User: The target is a cucumopine synthase C-terminal helical bundle domain-containing protein from Actinomycetes, possibly just one domain: MSALPELRELIASFVSEEPPEIRRIRTGTVPDLPGSYGQYFTAWDFSNSIVRDYAMNLYQLTRLATDESVSVENLLTVFRTLDPIYSTFLGYNGFPVLAEYAQRVGQPAESRAELLDRLTTFTEYVNRLTAWSHHYFPWDLGGERYRYAAEEVAAQAAEAAAASPSVDSVDSLGDPSQRIPVRLTWQPLGVQVDAEIYADLNPQLATDVLKALPFTVLQDHAVVSGESMYAWAPLVSVAPTPVRERICDAPVGRLRFSQATGNKVIVQYGPTTETLSSPVLGKVVDSHADRLAEVGKAVWESTFSSKEPVWLTVERL

The starting design is a 63-residue minibinder: ITMKELVDYVYKSIKKYYPDYDKDDLYDLLDEQGLDVDDEDDNDGIIAFLAYYLFKMLIKKLD

The predicted pose of the binder on its target:
């Protein structure tokens, strides 16, 4: 039958507007339901981790759905068996709309294309909820001030880099003529930088991102161990990403794209301690890189204190 | 829904495809992870682990 057309309209609105499910948790107006968790702060902890875990598993299943050696019936069986672990708890703990759409995803599918379209759409929806949950989550009320301190991160990043063999920069890879100029603009800050997407390093990923341009999305900050900014892009890519860079090795201005953690476009503006490898998307042009610290500071304030949105627009030049 | 009910659901789902699977195997795995079904502080970890484990076991059957 059809994809989820009502859900597509919700996804589009939630690029710029707070979902009612997130608002109810934030304002303490989640209805008491049989089996609900019952505590506002604990509901936030539950939804902040469980929604993200669900998004990660949905990405993996969506990627698996592109493998023609796996039948549509088997993919549906996996979804129908896995989903109740998430959607039952989420439904009773502030996400009843998510739980309702999960049941529609599990309906019989007439083709692989139909199932892939449902999974892609639902994954994008869960990613939208994750983005707004991250923004409004009371990171300071969890009893833990954010452990991010620039001096500590810089020292830890230097140790992580020194512990590894020296490698050539990913910026020396590929053909400079295949770099696609784009512009990043942060409002209401009024800061703008030029960047390049490396269309030949992870070519299908770059294609998926370029097709989604222009977009404007909520900009937030990494929580632990790094000077990185996360924006959940309005797309789902399951493309292979063979060209990766350790996050702790990345220069100021690195653009990364993390499909597995919610299809996030990530701007690195300073040190991070993470040794995981992440897909390379591109880089902010060197002459504009010094503008990023101002953005990072404002985005940090938005994510951890004021909750006033900062909006990232990405557009092709 | 309790964590014990969740373990039971995961067990039954695995048993459908692995007929010799023992429910005690799941409890042993949770214990190895340091996760206690009676400790509410472990709930998020239990859900995450059981979802990961179930996904892995189901994918194994697709090979």
């Amino acid at each position: 039958m059809s994809a989820l057309p009502e859900l597509r309209e919700l996804i589009a609105s939630f690029v710029s507007e707070e979902p009612p499910e997130i608002r109810r948790i934030r304002t303490g107006t989640v209805p008491d339901l049989p089996g609900s968790y019952g505590q506002y702060f604990t509901a936030w902890d539950f939804s902040n981790s469980i929604v993200r875990d669900y998004a990660m598993n949905l990405y993996q299943l969506t990627r698996l759905a592109t493998d023609e050696s796996v039948s549509v019936e088997n993919l549906l069986t996996v979804f129908r068996t896995l989903d109740p672990i998430y959607s039952t708890f989420l439904g009773y703990n502030g996400f009843p709309v998510l739980a309702e759409y999960a049941q529609r995803v599990g309906q019989p599918a007439e083709s692989r294309a139909e199932l892939l379209d449902r999974l892609t759409t639902f994954t994008e929806y869960v990613n939208r909820l994750t983005a707004w949950s991250h923004h409004y989550f009371p990171w300071d009320l969890g009893g833990e001030r954010y452990r991010y301190a620039a001096e500590e991160v810089a020292a830890q990043a230097a140790e992580a880099a020194a512990a590894s063999p020296s490698v050539d920069s990913v910026d020396s890879l590929g053909d400079p003529s295949q770099r696609i100029p784009v512009r990043l603009t942060w409002q209401p800050l009024g800061v703008q930088v030029d960047a390049e997407i490396y269309a030949d390093l992870n070519p299908q990923l770059a294609t998926d991102v370029l097709k989604a341009l222009p977009f404007t999305v909520l900009q937030d900050h990494a929580v632990v161990s790094g000077e990185s900014m996360y924006a959940w892009a309005p797309l789902v890519s399951v493309a292979p990403t063979p060209v990766r860079e350790r996050i702790c090795d990345a220069p100021v201005g690195r653009l990364r794209f993390s499909q597995a953690t919610g299809n996030k476009v990530i701007v690195q503006y300073g040190p991070t301690t993470e040794t995981l490898s992440s897909p390379v998307l591109g880089k902010v042009v060197d002459s504009h890189a010094d503008r990023l610290a101002e953005v990072g500071k404002a985005v940090w304030e938005s994510t951890f204190s004021s909750k006033e949105p900062v909006w990232l627009t990405v557009e092709r030049l | 829904i309790t964590m014990k009910e969740l373990v039971d659901y995961v067990y039954k789902s695995i048993k459908k495809y692995y007929p010799d699977y023992d429910k005690d195997d799941l409890y042993d795995l949770l214990d190895e992870q340091g996760l206690d079904v009676d400790d509410e502080d472990d709930n998020d970890g239990i859900i995450a682990f059981l979802a990961y484990y179930l996904f892995k076991m189901l994918i194994k059957k697709l090979d």

Where do they meet?

Expert: The binder's first and third helices lie against a largely helical site. There the target offers hydrophobic side chains, including Phe46, Ile50, Val78, Ile85 and Phe89, among polar ones such as Ser49, Asp53, Asn74 and Thr81. All structures and binding outcomes here come from computation, and none from measurement.

User: What does Ile47Trp do?

Expert: Binder Ile47, in the third helix, touches target Phe46, Ile50 and Phe89. Predicted binding is about the same, so the starting design remains the incumbent, the best so far. Tryptophan also reaches target Ile85 and Tyr86, but binder Met3, Leu6 and Ala51 lose contacts, which may cancel the benefit.

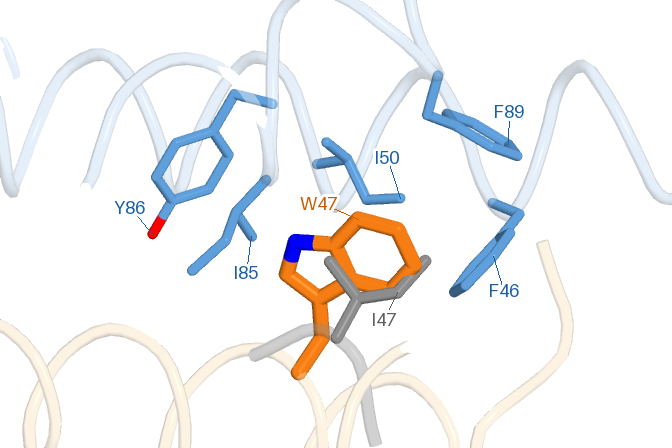
Ile47Trp beside target Phe46, Ile50 and Phe89, with the old side chain gray, the new one orange and target residues blue. Throughout, dashed lines are the polar contacts of just the one model drawn; only those that persist from model to model count as bonds in the text.

User: And Leu62Glu?

Expert: Binder Leu62 ends the third helix, against target Asn74. The mutant is predicted to bind more weakly and is dropped. It has no reliable pose, so a penalty for replacing nonpolar packing with charge is only an inference.

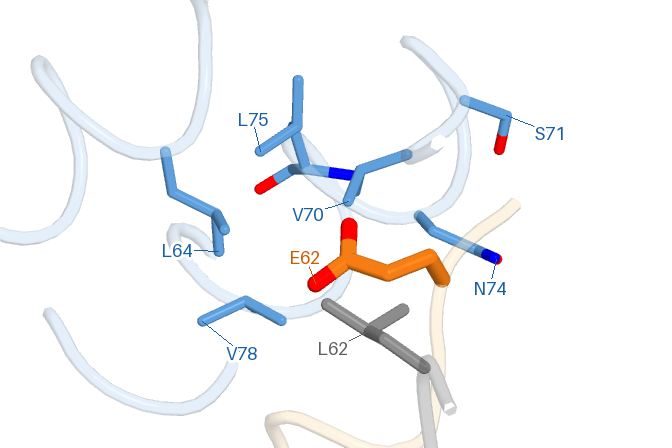
Leu62Glu laid onto the incumbent's pose, near target Val70, Asn74 and Val78.

User: What about Asp44Glu with Leu58Lys?

Expert: In the third helix, Asp44 hydrogen-bonds to target Ser49, while Leu58 rests on target Val78 and Thr81. The pair brings a predicted loss and cannot be placed confidently. Lysine may suit that patch poorly, but neither change is isolated.

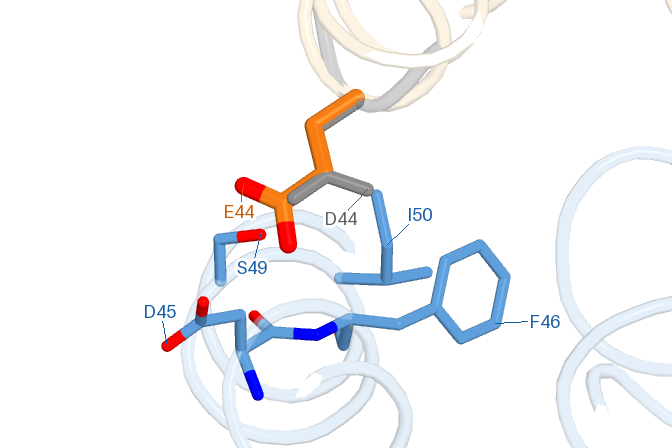
Asp44Glu overlaid on the incumbent's pose, near target Asp45, Ser49 and Ile50.

User: How do Leu54His and Phe55Leu fare together?

Expert: Binder Leu54 touches target Thr81 and Ile85, and its neighbor Phe55 meets target Gln60, Val78 and Leu82. Weaker binding is predicted, so the incumbent stays. The new geometry is uncertain, though a more polar histidine and a smaller leucine could each erode hydrophobic packing.

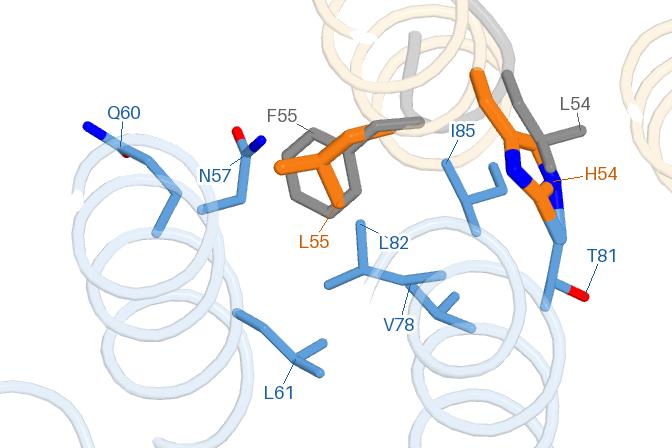
Leu54His and Phe55Leu among target Gln60, Val78, Thr81 and Ile85.

User: What happens with Ala48Ser and Tyr52Arg?

Expert: On the third helix, Ala48 only grazes target Asp53, and Tyr52 makes no lasting contact. The result is a large predicted gain, and this mutant becomes the incumbent. Serine hydrogen-bonds to target Asp53, and arginine forms a salt bridge with it. Giving that carboxylate a donor and a countercharge probably explains the gain, though their shares are not separated here.

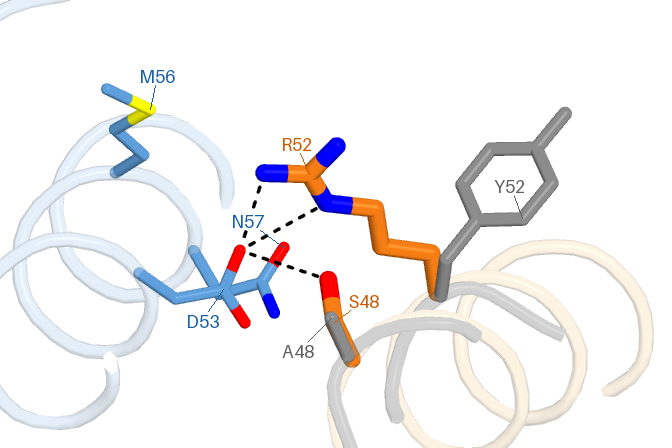
Ala48Ser and Tyr52Arg beside target Asp53, Met56 and Asn57.

User: And Ala51Leu with Phe55Ser?

Expert: Binder Ala51 sits against target Ile85 and Tyr86, while Phe55 now covers target Gln60, Leu61, Val78 and Leu82. This mutant is predicted to bind far more weakly and is set aside. No dependable pose emerges. Leucine may crowd a tight spot, serine may leave a hydrophobic surface uncovered, or both.

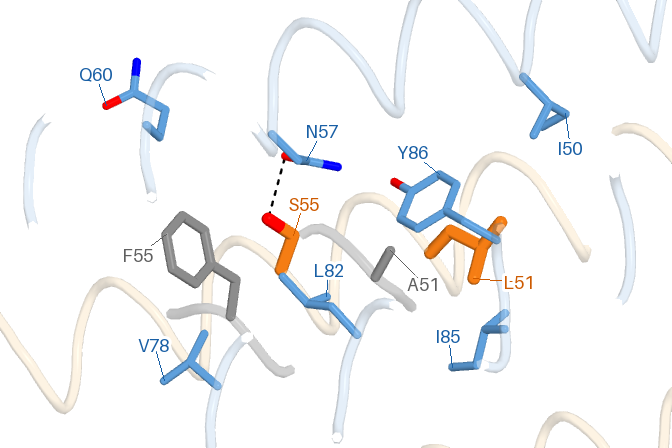
Ala51Leu and Phe55Ser with target Gln60, Leu82, Ile85 and Tyr86.

User: What does Tyr9Val do?

Expert: From the first helix, Tyr9 lies on target Pro84 and Ile85 and hydrogen-bonds to the backbone of target Thr81. A large predicted loss follows, so tyrosine stays. The mutant's placement is unresolved, but valine lacks both the ring's reach and the hydroxyl, a likely explanation.

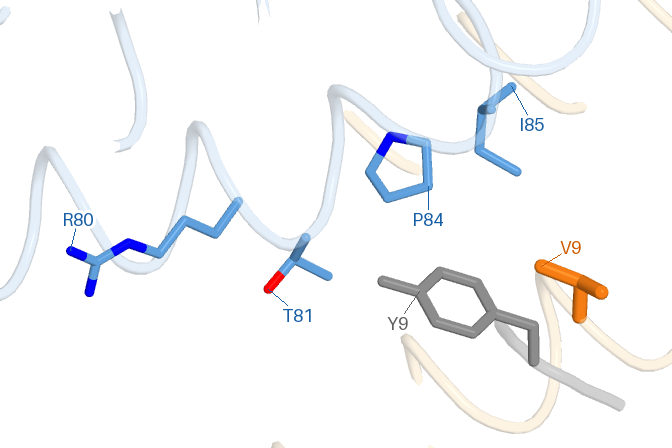
Tyr9Val near target Thr81, Pro84 and Ile85.

User: How about Asp44Ala?

Expert: In the incumbent, Asp44 touches target Ile50 and no longer shows its hydrogen bond to target Ser49. The mutant is predicted to bind more tightly and takes over. Alanine keeps the same partner, so contacts alone do not explain this. Removing a negative charge near target Asp45 and Asp53 may help, as may alanine's preference for helices.

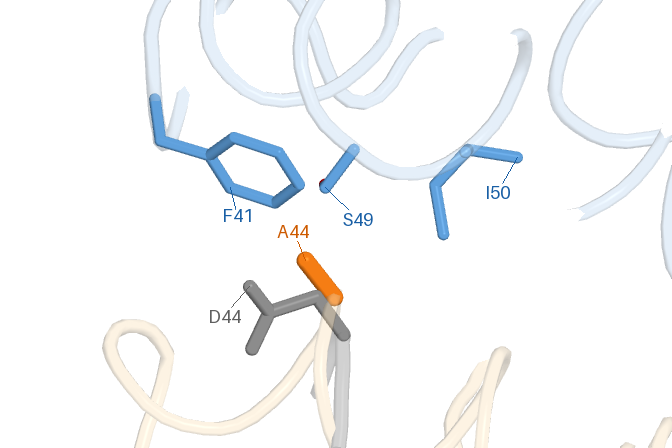
Asp44Ala beside target Phe41, Ser49 and Ile50.

User: And Ile1Met?

Expert: Ile1, in the binder's N-terminal loop, leans on target Phe89. This change gives a predicted gain and is carried forward. Methionine keeps that contact and adds a backbone hydrogen bond with target Tyr37. Its flexible, unbranched side chain perhaps lets the terminus settle more comfortably.

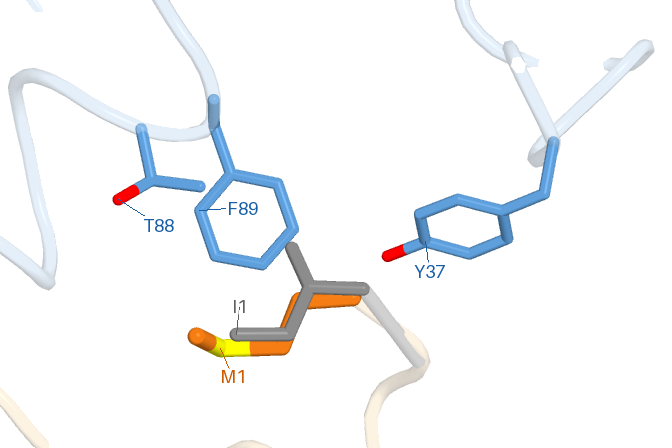
Ile1Met with target Tyr37, Thr88 and Phe89.

User: What comes of Glu40Pro with Asn43Asp?

Expert: Early in the third helix, Glu40 touches target Tyr40 and Asn43 touches target Phe41. Predicted binding is essentially unchanged, and neither is kept. Proline has no steady partner, while binder Asp43 and Ala44 meet target Phe46, apparently an even trade.

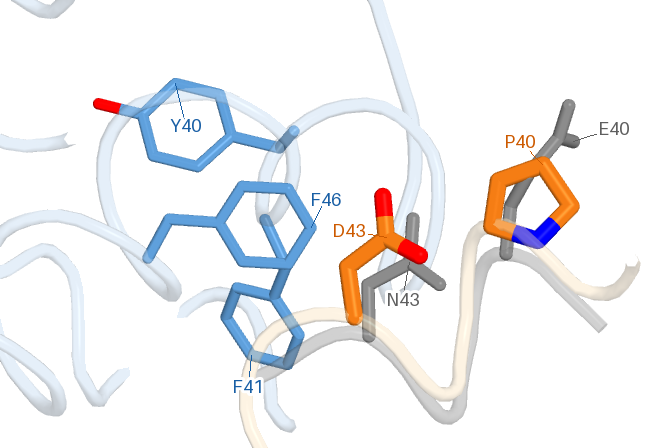
Glu40Pro and Asn43Asp near target Tyr40, Phe41 and Phe46.

User: And Asn43Tyr alone?

Expert: Binder Asn43 again starts against target Phe41. The prediction is level, leaving the incumbent in place. Tyrosine meets target Phe46 instead, as aspartate does, suggesting that this position tolerates quite different side chains.

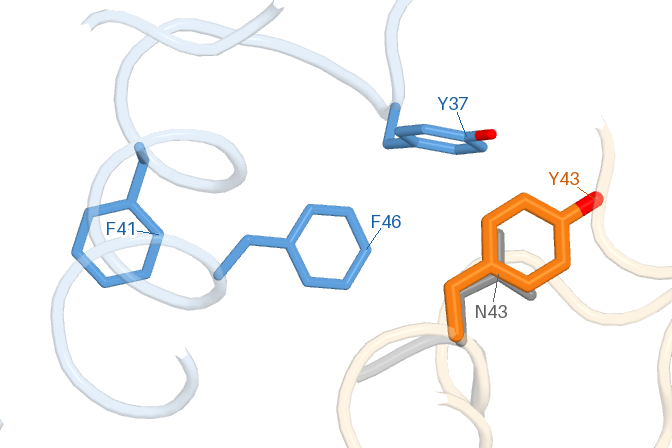
Asn43Tyr beside target Tyr37, Phe41 and Phe46.

User: What about Met1Leu with Ile47Leu?

Expert: Binder Met1 touches target Phe89 and has the backbone bond with target Tyr37, while Ile47 contacts target Phe46, Ile50 and Phe89. Together the changes give a predicted loss and are discarded. Leu1 touches both partners but loses the bond, and Leu47 exchanges target Phe46 for Ile85 and Tyr86. Either shift could be responsible, despite new contacts from binder Thr2, Asn43 and Ile59.

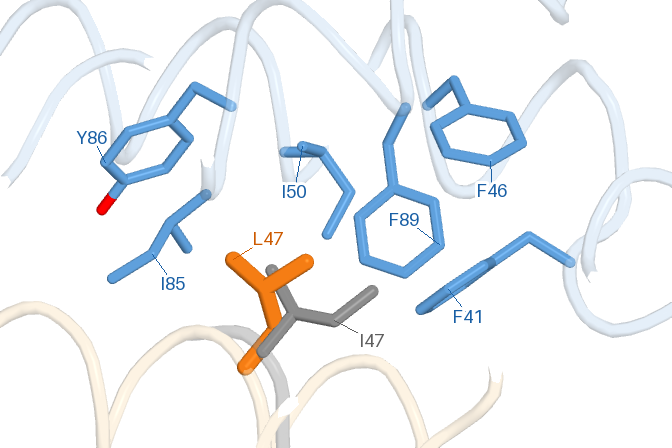
Ile47Leu among target Phe46, Ile50, Ile85, Tyr86 and Phe89.

User: How does Arg52Val fare?

Expert: Binder Arg52 makes the salt bridge with target Asp53. With valine, the design is predicted to bind more weakly, so arginine remains. Short and uncharged, valine merely brushes target Asn57. Since binder Ser48 is still present, this suggests that the salt bridge contributes in its own right.

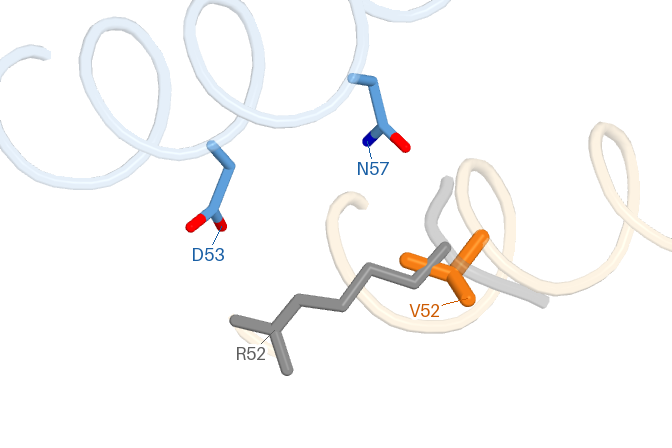
Arg52Val near target Asp53 and Asn57.

User: And Tyr9Leu with Tyr17His?

Expert: Binder Tyr9 holds target Thr81, Pro84 and Ile85, while Tyr17, further along the first helix, skims target Thr77. The predicted loss is large, and the incumbent stands. Neither new residue keeps a steady contact. Given Tyr9Val, position 9 is the likelier cause, although histidine may contribute.

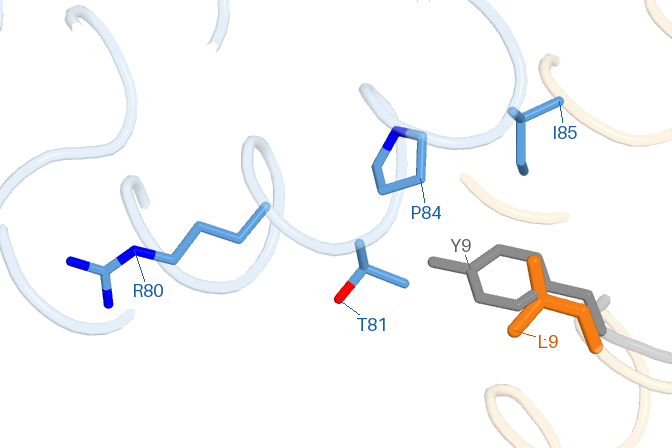
Tyr9Leu with target Thr81, Pro84 and Ile85.

User: What of Leu6Tyr with Tyr9Phe?

Expert: Binder Leu6 nestles against target Ile85 and Phe89, a turn from Tyr9 and its bond to target Thr81. Far weaker binding is predicted, and both changes are dropped. There is no trustworthy pose to inspect. Phenylalanine lacks the bonding hydroxyl, but a bulky tyrosine at position 6 could also disrupt the fit.

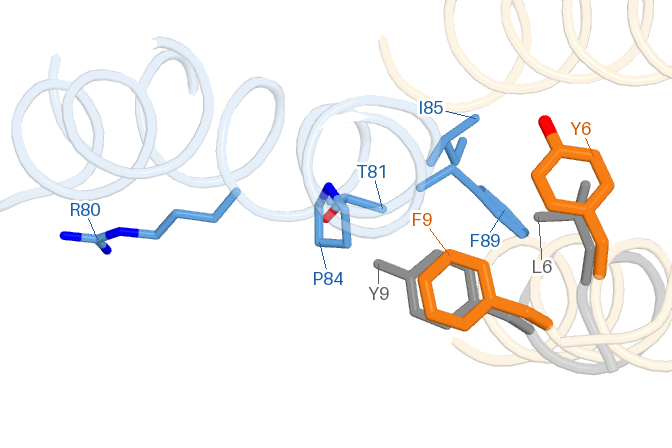
Leu6Tyr and Tyr9Phe near target Thr81, Pro84, Ile85 and Phe89.

User: What do Tyr21Phe and Asp63Val do?

Expert: Both residues sit in binder loops without steady target contacts. The mutant is predicted to bind more tightly and becomes the incumbent. Phe21 still has no partner, but Val63 reaches target Val70. Nearby, binder Ile59 meets target Val78, and Leu62 gains contact with target Thr77 and a backbone hydrogen bond with target Asn74. A nonpolar tip may seat the helix end better, though an indirect effect of Phe21 remains possible.

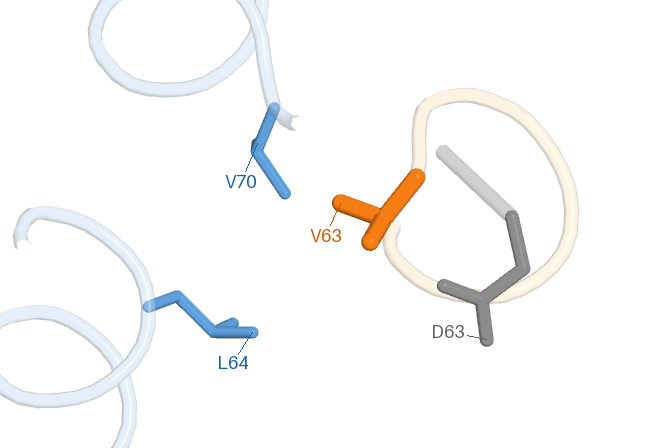
Asp63Val beside target Leu64 and Val70.

User: Which design is best overall?

Expert: The incumbent carrying Ile1Met, Tyr21Phe, Asp44Ala, Ala48Ser, Tyr52Arg and Asp63Val is predicted to bind far more tightly than the start, with a confidently modelled interface. Its sequence is: MTMKELVDYVYKSIKKYYPDFDKDDLYDLLDEQGLDVDDEDDNAGIISFLARYLFKMLIKKLV

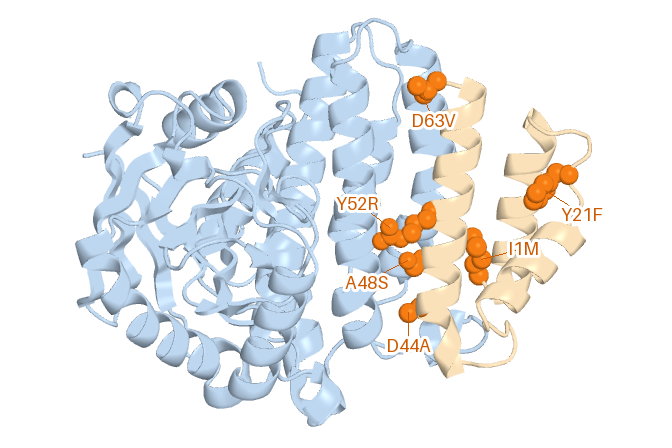
The whole final complex, with the target pale blue, the binder pale orange and side chains that differ from the start as orange spheres.

User: So what does this target want from a binder?

Expert: The predictions favor a long hydrophobic face with well-placed polar anchors. One is binder Tyr9, pairing ring packing with a hydrogen bond to the backbone of target Thr81. The other is binder Ser48 with Arg52, offering a donor and a positive charge to target Asp53.

Around them, binder Leu6, Val10, Ile47, Ala51 and Leu54 cover the region of target Ile85 and Phe89, while aromatic Phe55 and aliphatic Leu58, Ile59 and Leu62 surround target Val78. The predictions also favor alanine at binder position 44, possibly a nonpolar residue at 63, and methionine at 1, which in the best design touches target Thr88 and Phe89 without the Tyr37 bond.

They disfavor replacing binder Tyr9, removing the charge at 52 or putting an acid at 62. Paired changes also caution, less specifically, against enlarging positions 6 and 51, shrinking 55, or making 54 and 58 polar. Extra bulk at binder positions 43 and 47 brings no predicted gain.